The target is an acyl carrier protein from Lachnospiraceae: MKDVKGTIIRIIAEYLDKDESELSGASTFKEIGLDSLDIMELVMQMQEELDCEVQLSQNITTIDSLVELIENQSADQATA

The starting binder is an antibody Fv: VH: EVQLVESGGGLVKPGGSLKLSCAASGFDFSRRWMSWVRQSPEKRLEWVATIESDGGSTYYPDSVKGRFTISRDNAKNTLYLQMSSLRSDDTAIYYCTRTNRFTGRPAYWGQGTILTVSS VL: DIVVTQSPKFMSTSAGDRVSITCKARQDIGLYLNWYQQKPGQSPKLLIYRANKRNTGVPDRFTGSGSGTDFTLTISSVQSEDVADYFCQQAGEYPWTFGAGTKLELK

Predicted complex (target, then binder):
Amino acid sequence: MKDVKGTIIRIIAEYLDKDESELSGASTFKEIGLDSLDIMELVMQMQEELDCEVQLSQNITTIDSLVELIENQSADQATA
Amino acid sequence: EVQLVESGGGLVKPGGSLKLSCAASGFDFSRRWMSWVRQSPEKRLEWVATIESDGGSTYYPDSVKGRFTISRDNAKNTLYLQMSSLRSDDTAIYYCTRTNRFTGRPAYWGQGTILTVSS
Amino acid sequence: DIVVTQSPKFMSTSAGDRVSITCKARQDIGLYLNWYQQKPGQSPKLLIYRANKRNTGVPDRFTGSGSGTDFTLTISSVQSEDVADYFCQQAGEYPWTFGAGTKLELK
């Protein structure tokens, strides 16, 4: 089973030049300084590392919401 | 806290060789790209080498390609720069940097070690 | 290699002034332009990455702007601790290249 949350936190921390412990699932993208262009670039890297396709939605504002989106979408792709 | 400590600088004659070391701590060294950046006596900054986190790929500008080799030992949290065929215009402060691959930025810098190439 | 050209080379200003430093790339590099501060006797410190993103701990008076070929670092109210050399660096392609620097002094 892939560790989706762990992978997402690691990628975001690397992008921000932070340690993973400085981020949590409750962290908002605004609070940690990620804009929409940052998120688009990070999602491309997440898709490559997790071997999935991701469709972003307007409800994605926290790391946990992105984790949940990717977990749900990757599970759907596996059953297809 | 991120710490990068360079060592191994010194005085070398033209044509000589020297190996620099950088001891890294405060982060997972094996997951980060690392670079060397040098600063001339005229304060010009020049990127000289980058190595990916697993050591699989290395990158150099033409000014040092074939003469400098970047390497890493992830078990020892140490970055290296092997320099050969040194020339007077290699005289500089050499900085170890932790480099962010997404935006091509040396984000954390050590204090530097001085290389002087002089006859 | 992508040459980046900084101006001015030297700037003398008063505390509280607004100052701007420009960096021009010879080719379109999108947003891949970084800014560094180097105080006397210190190593360079990352200020701005990706043209307009402040690095952690960088005061709000520092702002980056621009895209493509023309970039600006602005200090909205210069403080005495801002006396330093400032460098831009492009990361649009290898080799990464730095500008020649701008020396900021207080008169």

The site comprises target helix residues R10, I11, E14, Y15, L16, E20, L37, D38, E41, L42, Q45 and E49, and loop residues D17, K18, G33, L34 and D35. Binder residues are marked heavy or light and numbered sequentially along each chain. All structures are models, and the binding outcomes are predicted from them, not measured. Each mutant is made from and compared with the working design, initially the starting Fv.

The first mutant is heavy R31D/light K53R. Heavy R31 lies against target R10 and pairs with E20, while light K53 bonds to target D35, D38 and the G33 backbone. The mutations leave a weaker predicted binder and are dropped. Light R53 keeps those bonds, but heavy D31 only grazes target R10 and E14. Either mutation could be responsible.

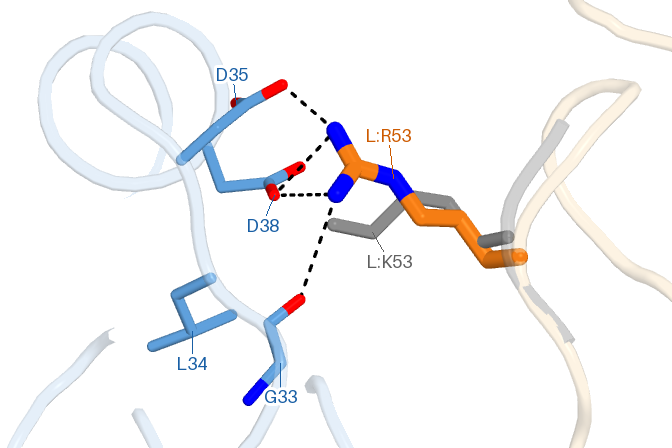
Light K53R with target G33, L34, D35 and D38; the old side chain is gray, the new one orange and the target blue. The close-ups each come from a single predicted structure, whose polar contacts are dashed; the discussion ignores those that don't recur across predictions.

Heavy R32Y/F102W replaces an arginine touching target E14 and the K18 backbone, and a phenylalanine resting on target I11, E14, Y15 and Q45. The change decreases predicted affinity and is not kept. Heavy W102 also reaches target E41 and L42, but heavy Y32 lacks the backbone bond and heavy R101 loses some contacts. The larger ring may displace its neighbor.

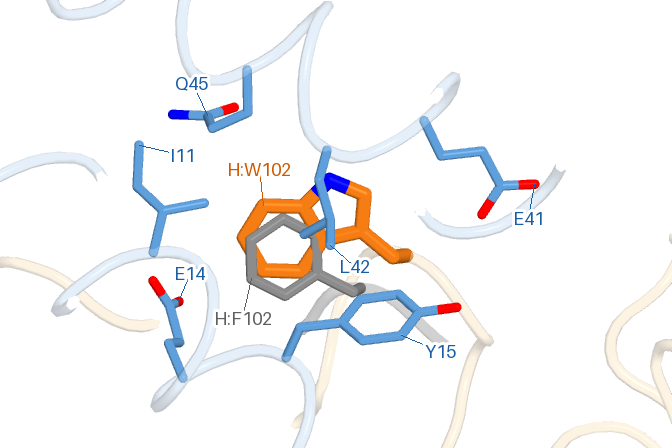
Heavy F102W with target I11, E14, Y15, E41, L42 and Q45.

Next is heavy N100Y/light R50I. Heavy N100 hydrogen-bonds to target D17 and the E14 and Y15 backbone, while light R50 pairs with target D35 and D38 and touches L37. The modeled interaction suffers greatly, and the pair is discarded. No reliable pose emerges, plausibly because two sets of polar bonds are disrupted together.

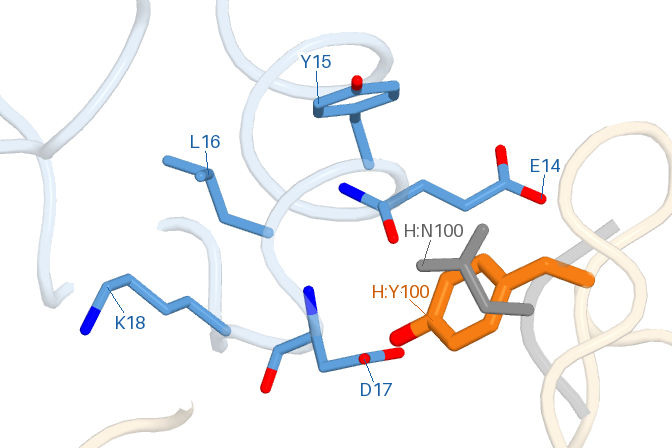
Heavy N100Y, overlaid on the earlier pose, with target E14 through K18.

Heavy R32L replaces the arginine contacting target E14 and K18. With leucine in place, the binder is predicted to bind about as before, and the working design stands. Leucine still rests on target E14, while the K18 bond and the salt bridges to E20 and E49 disappear, suggesting that these contribute little.

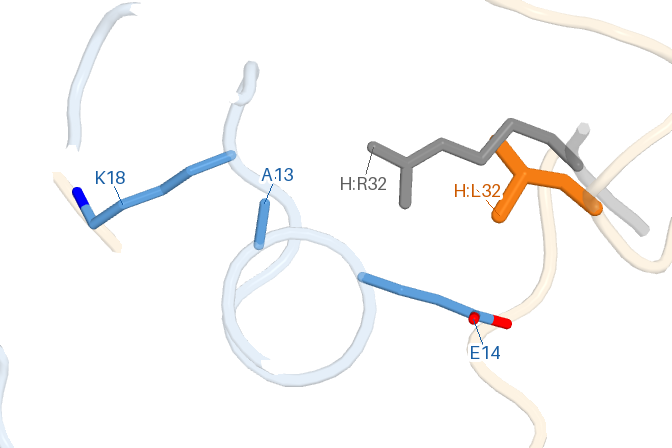
Heavy R32L with target A13, E14 and K18.

Heavy N100H/light R50N puts other polar residues at the positions holding target D17 and the D35 and D38 pair. The binder is expected to bind far less avidly, and neither is kept. The pose is uncertain. Histidine may not match asparagine's bonding geometry, and light N50 offers the aspartates no charge.

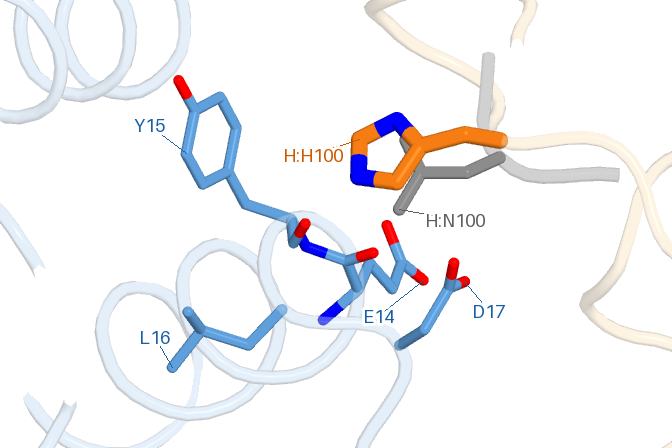
Heavy N100H with target E14 through D17.

Heavy R101L removes an arginine that lies along target E14 and forms salt bridges with E14 and E49. Predicted affinity worsens sharply, so arginine stays. No dependable pose is found, but this single mutation suggests that a long, positive side chain matters beside these glutamates.

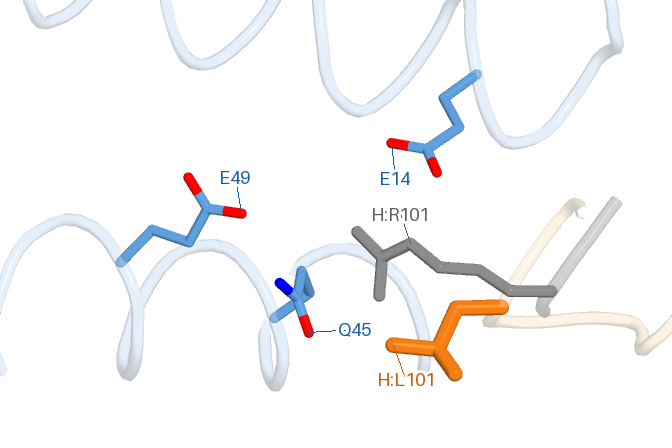
Heavy R101L with target E14, Q45 and E49.

Light Y32F takes the hydroxyl from a tyrosine that only brushes target E41. It leaves an about equally good binder in the model and is not adopted. The phenylalanine makes no lasting target contact, so the hydroxyl appears dispensable.

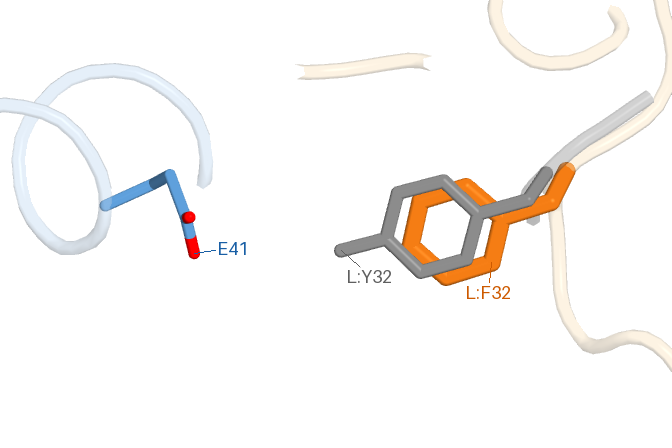
Light Y32F with target E41.

Heavy S57G/light K53R changes a serine without stable target contact and the lysine bonded to target G33, D35 and D38. The change lowers computed affinity and is dropped. Light R53 retains its partners, and heavy R31 loses its bridge to target E20, a loss tolerated earlier. Light K53R is now common to two weaker mutants, but it is not isolated and its contacts explain neither.

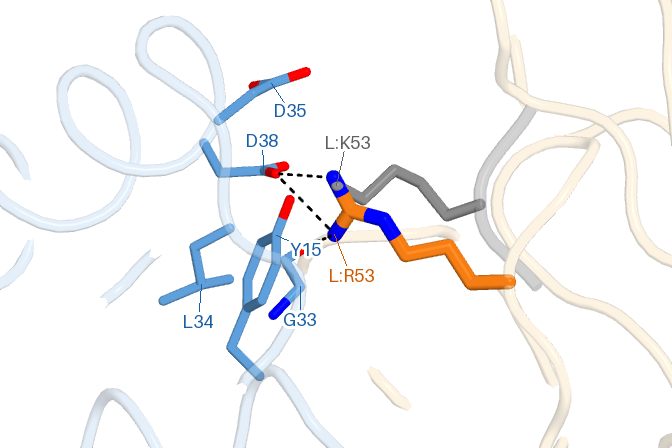
Light K53R with target Y15, G33, L34, D35 and D38.

Heavy N100Y alone replaces the asparagine bonded to target E14, Y15 and D17. The predicted interaction suffers, and asparagine is retained. The mutant has no settled pose; a bulky ring probably cannot reproduce the compact amide's hydrogen bonds. The decline is smaller than with light R50I included, which implies that light R50 also contributes.

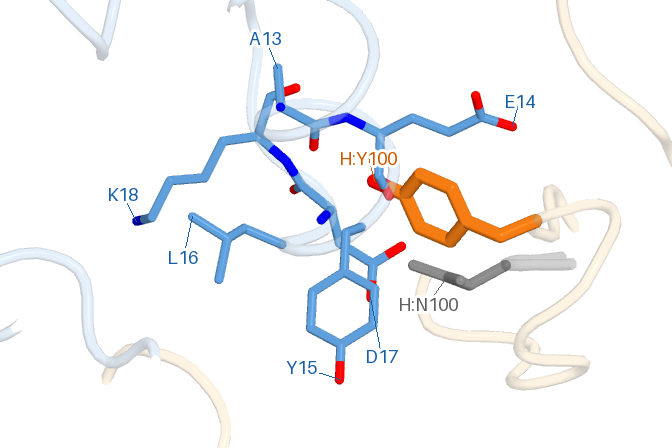
Heavy N100Y, overlaid on the earlier pose, with target A13 through K18.

Heavy F102E/light R50T alters the ring lying on target I11, E14, Y15 and Q45 and the arginine paired with target D35 and D38. Once both are made, the binder is predicted to bind much more loosely, and they are set aside. The model cannot place it reliably. Trading a hydrophobic ring for a carboxylate while removing a positive charge probably suits this acidic surface poorly.

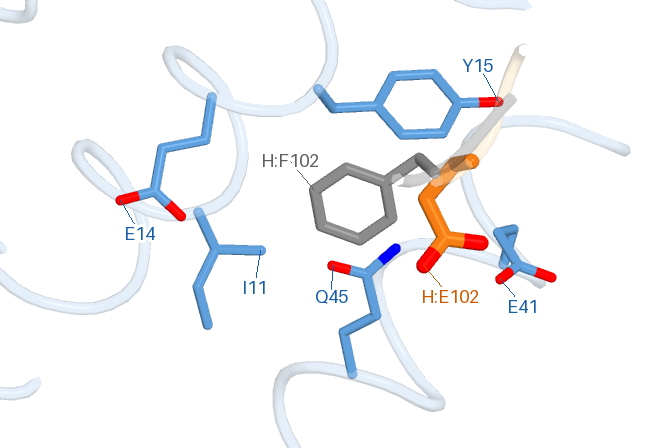
Heavy F102E with target I11, E14, Y15, E41 and Q45.

Heavy A107S adds a hydroxyl to an alanine that scarcely reaches target D17. The binder is expected to bind more avidly, and this mutant becomes the working design. Serine hydrogen-bonds to target D17, the likely source of the gain, with little added bulk. Heavy F102 also meets target L42, while heavy R101 loses its bridge to target E49.

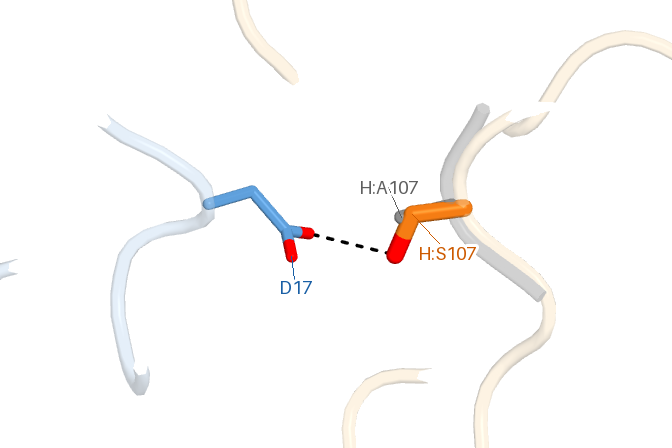
Heavy A107S with target D17.

Heavy S107H/light R50K exchanges that serine, bonded to target D17, and the arginine bridging target D35 and D38. Modeled affinity worsens, and both are reverted. Histidine still bonds to target D17, whereas lysine engages target Y15, D38 and E41 and leaves D35. Light K53 also loses its bond to target G33. Either the larger histidine or the shorter lysine may shift the fit.

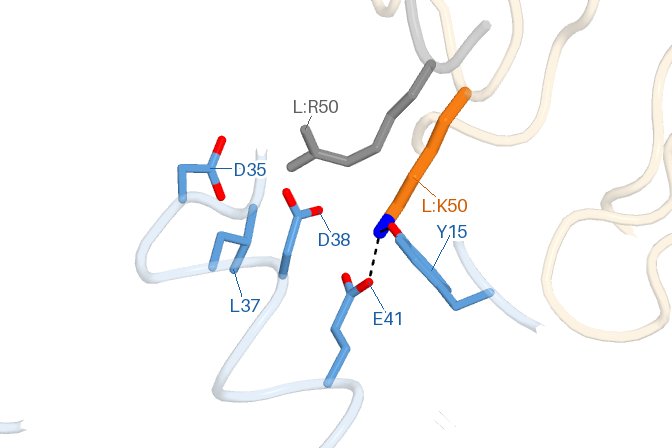
Light R50K with target Y15, D35, L37, D38 and E41.

Heavy R98V/N100F replaces an arginine in marginal contact with target D17 and the asparagine bonded to target E14, Y15 and D17. The pair leaves a far weaker predicted binder and is discarded. There is no trustworthy pose, but neither new side chain can hydrogen-bond, and the result fits the other ring substitutions at heavy 100.

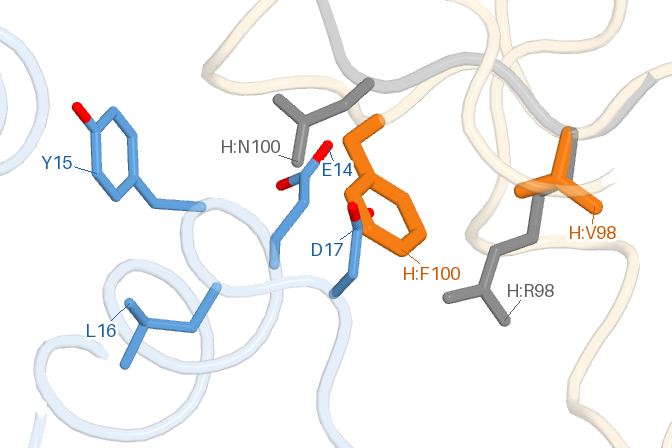
Heavy R98V/N100F, overlaid on the earlier pose, with target E14 through D17.

Heavy R32I/R105Y removes two arginines, the first touching target E14 and K18, the second bonded to target D17 and the Y15 backbone. The change greatly decreases predicted affinity and is not kept. Heavy I32 makes no stable contact, heavy Y105 merely rests on target D17, and light R50 loses target D35. Since leucine is tolerated at heavy 32, the lost heavy R105 bonds are a plausible cause, though isoleucine may contribute.

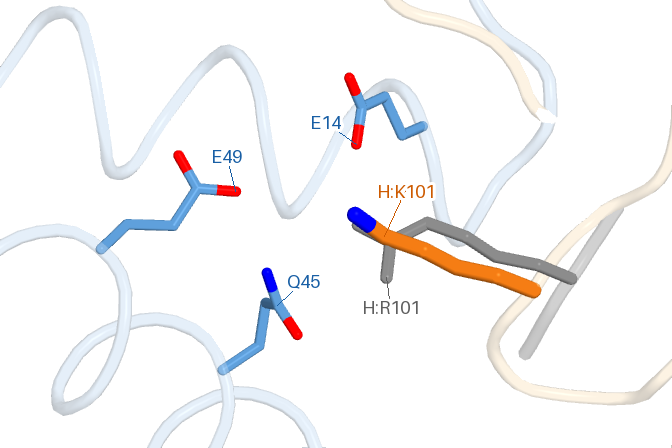
Heavy R101K with target E14, Q45 and E49.



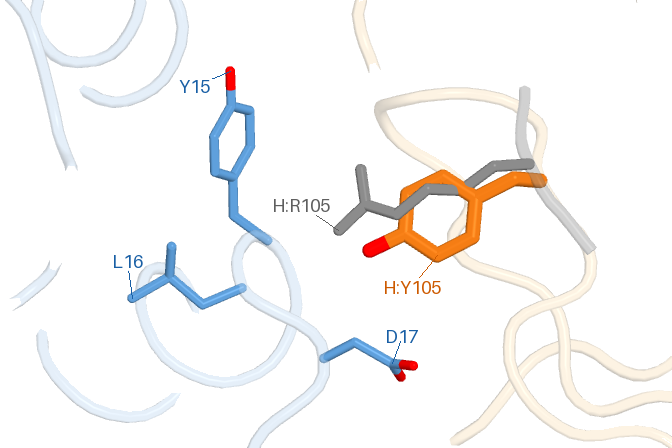
Heavy R105Y with target Y15, L16 and D17.

Heavy R32L/light N52D changes the arginine at target E14 and K18 together with an asparagine lacking stable target contact. With both in place, the binder is predicted to bind more tightly, and they enter the working design. Leucine keeps the packing on target E14, and light D52 finds no steady partner. Heavy R32L was neutral in the earlier background, so light N52D or the combination may matter, but the contacts do not explain the gain.

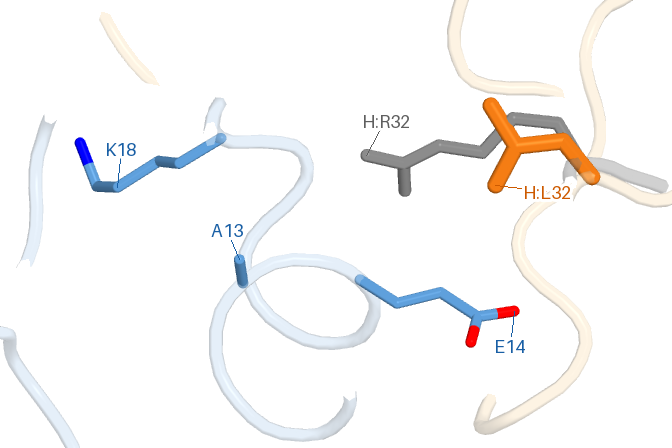
Heavy R32L with target A13, E14 and K18.

Heavy P106F/light N55Y replaces a proline without lasting target contact and an asparagine that grazes target D17. The binder is expected to bind more avidly, and both are carried forward. Light Y55 lies against target D17 and hydrogen-bonds to it, while heavy F106 still has no steady partner. Heavy R31 regains target E20, and heavy Y108 loses its bond to the target D17 backbone. The tyrosine's reach offers a likely explanation, although replacing proline could also reshape the heavy loop.

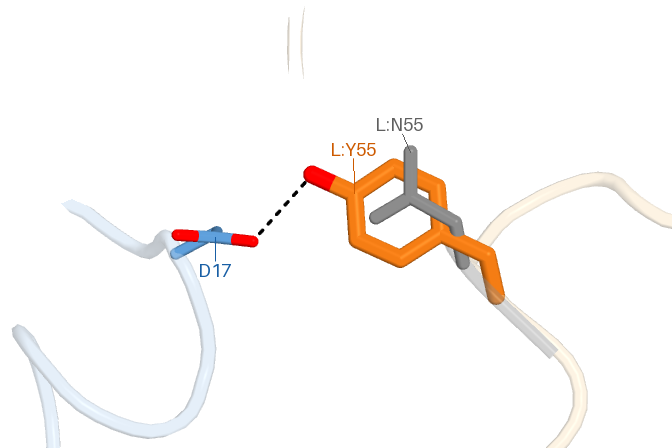
Light N55Y with target D17.

Heavy Y108S shortens a side chain that now only brushes target D17. Predicted affinity is roughly maintained, and the working design keeps tyrosine. Serine makes no stable contact and heavy R31 again loses target E20, suggesting that neither the ring nor that bridge is essential.

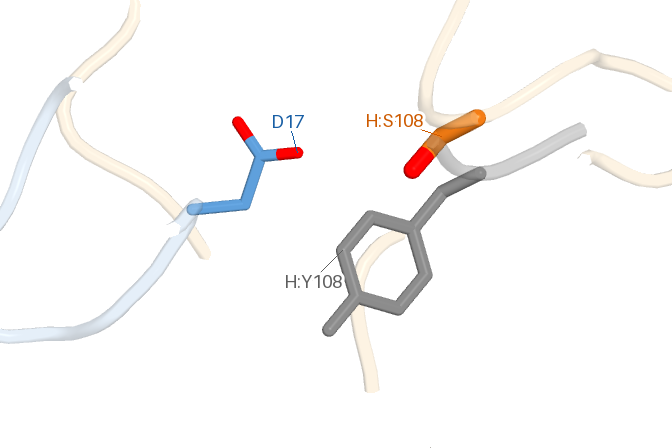
Heavy Y108S with target D17.

The best design carries heavy R32L/P106F/A107S and light N52D/N55Y, and is predicted to bind far better than the start, with moderate confidence in its interface: VH: EVQLVESGGGLVKPGGSLKLSCAASGFDFSRLWMSWVRQSPEKRLEWVATIESDGGSTYYPDSVKGRFTISRDNAKNTLYLQMSSLRSDDTAIYYCTRTNRFTGRFSYWGQGTILTVSS VL: DIVVTQSPKFMSTSAGDRVSITCKARQDIGLYLNWYQQKPGQSPKLLIYRADKRYTGVPDRFTGSGSGTDFTLTISSVQSEDVADYFCQQAGEYPWTFGAGTKLELK

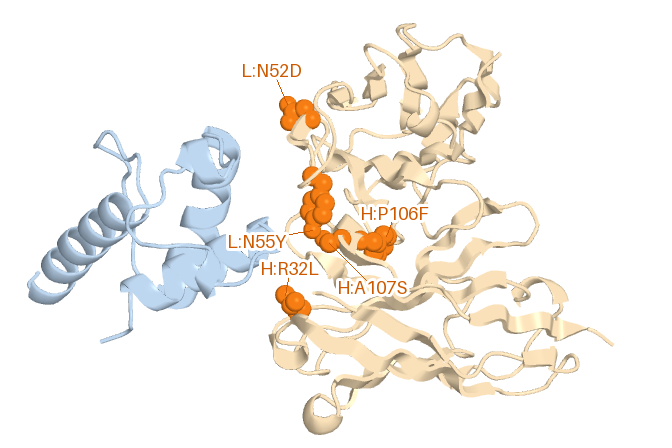
The final complex, with the target pale blue, the binder pale orange and side chains that differ from the start as orange spheres.

The predictions favor a binder that surrounds target D17 with hydrogen-bond donors: a compact amide at heavy 100, arginine at heavy 105, a small hydroxyl at heavy 107 and probably tyrosine at light 55. They favor positive charge against the other acidic residues, with heavy R101 at target E14 and light R50 and K53 at target D35 and D38. Heavy F102 supplies hydrophobic packing on target Y15 and L42, and leucine suffices at heavy 32.

They disfavor rings at heavy 100 and leucine at heavy 101. On the evidence of paired mutations only, they also disfavor replacing heavy F102, heavy R105 or light R50, and swapping arginine and lysine at the salt bridges. Added contacts alone do not ensure better predicted binding.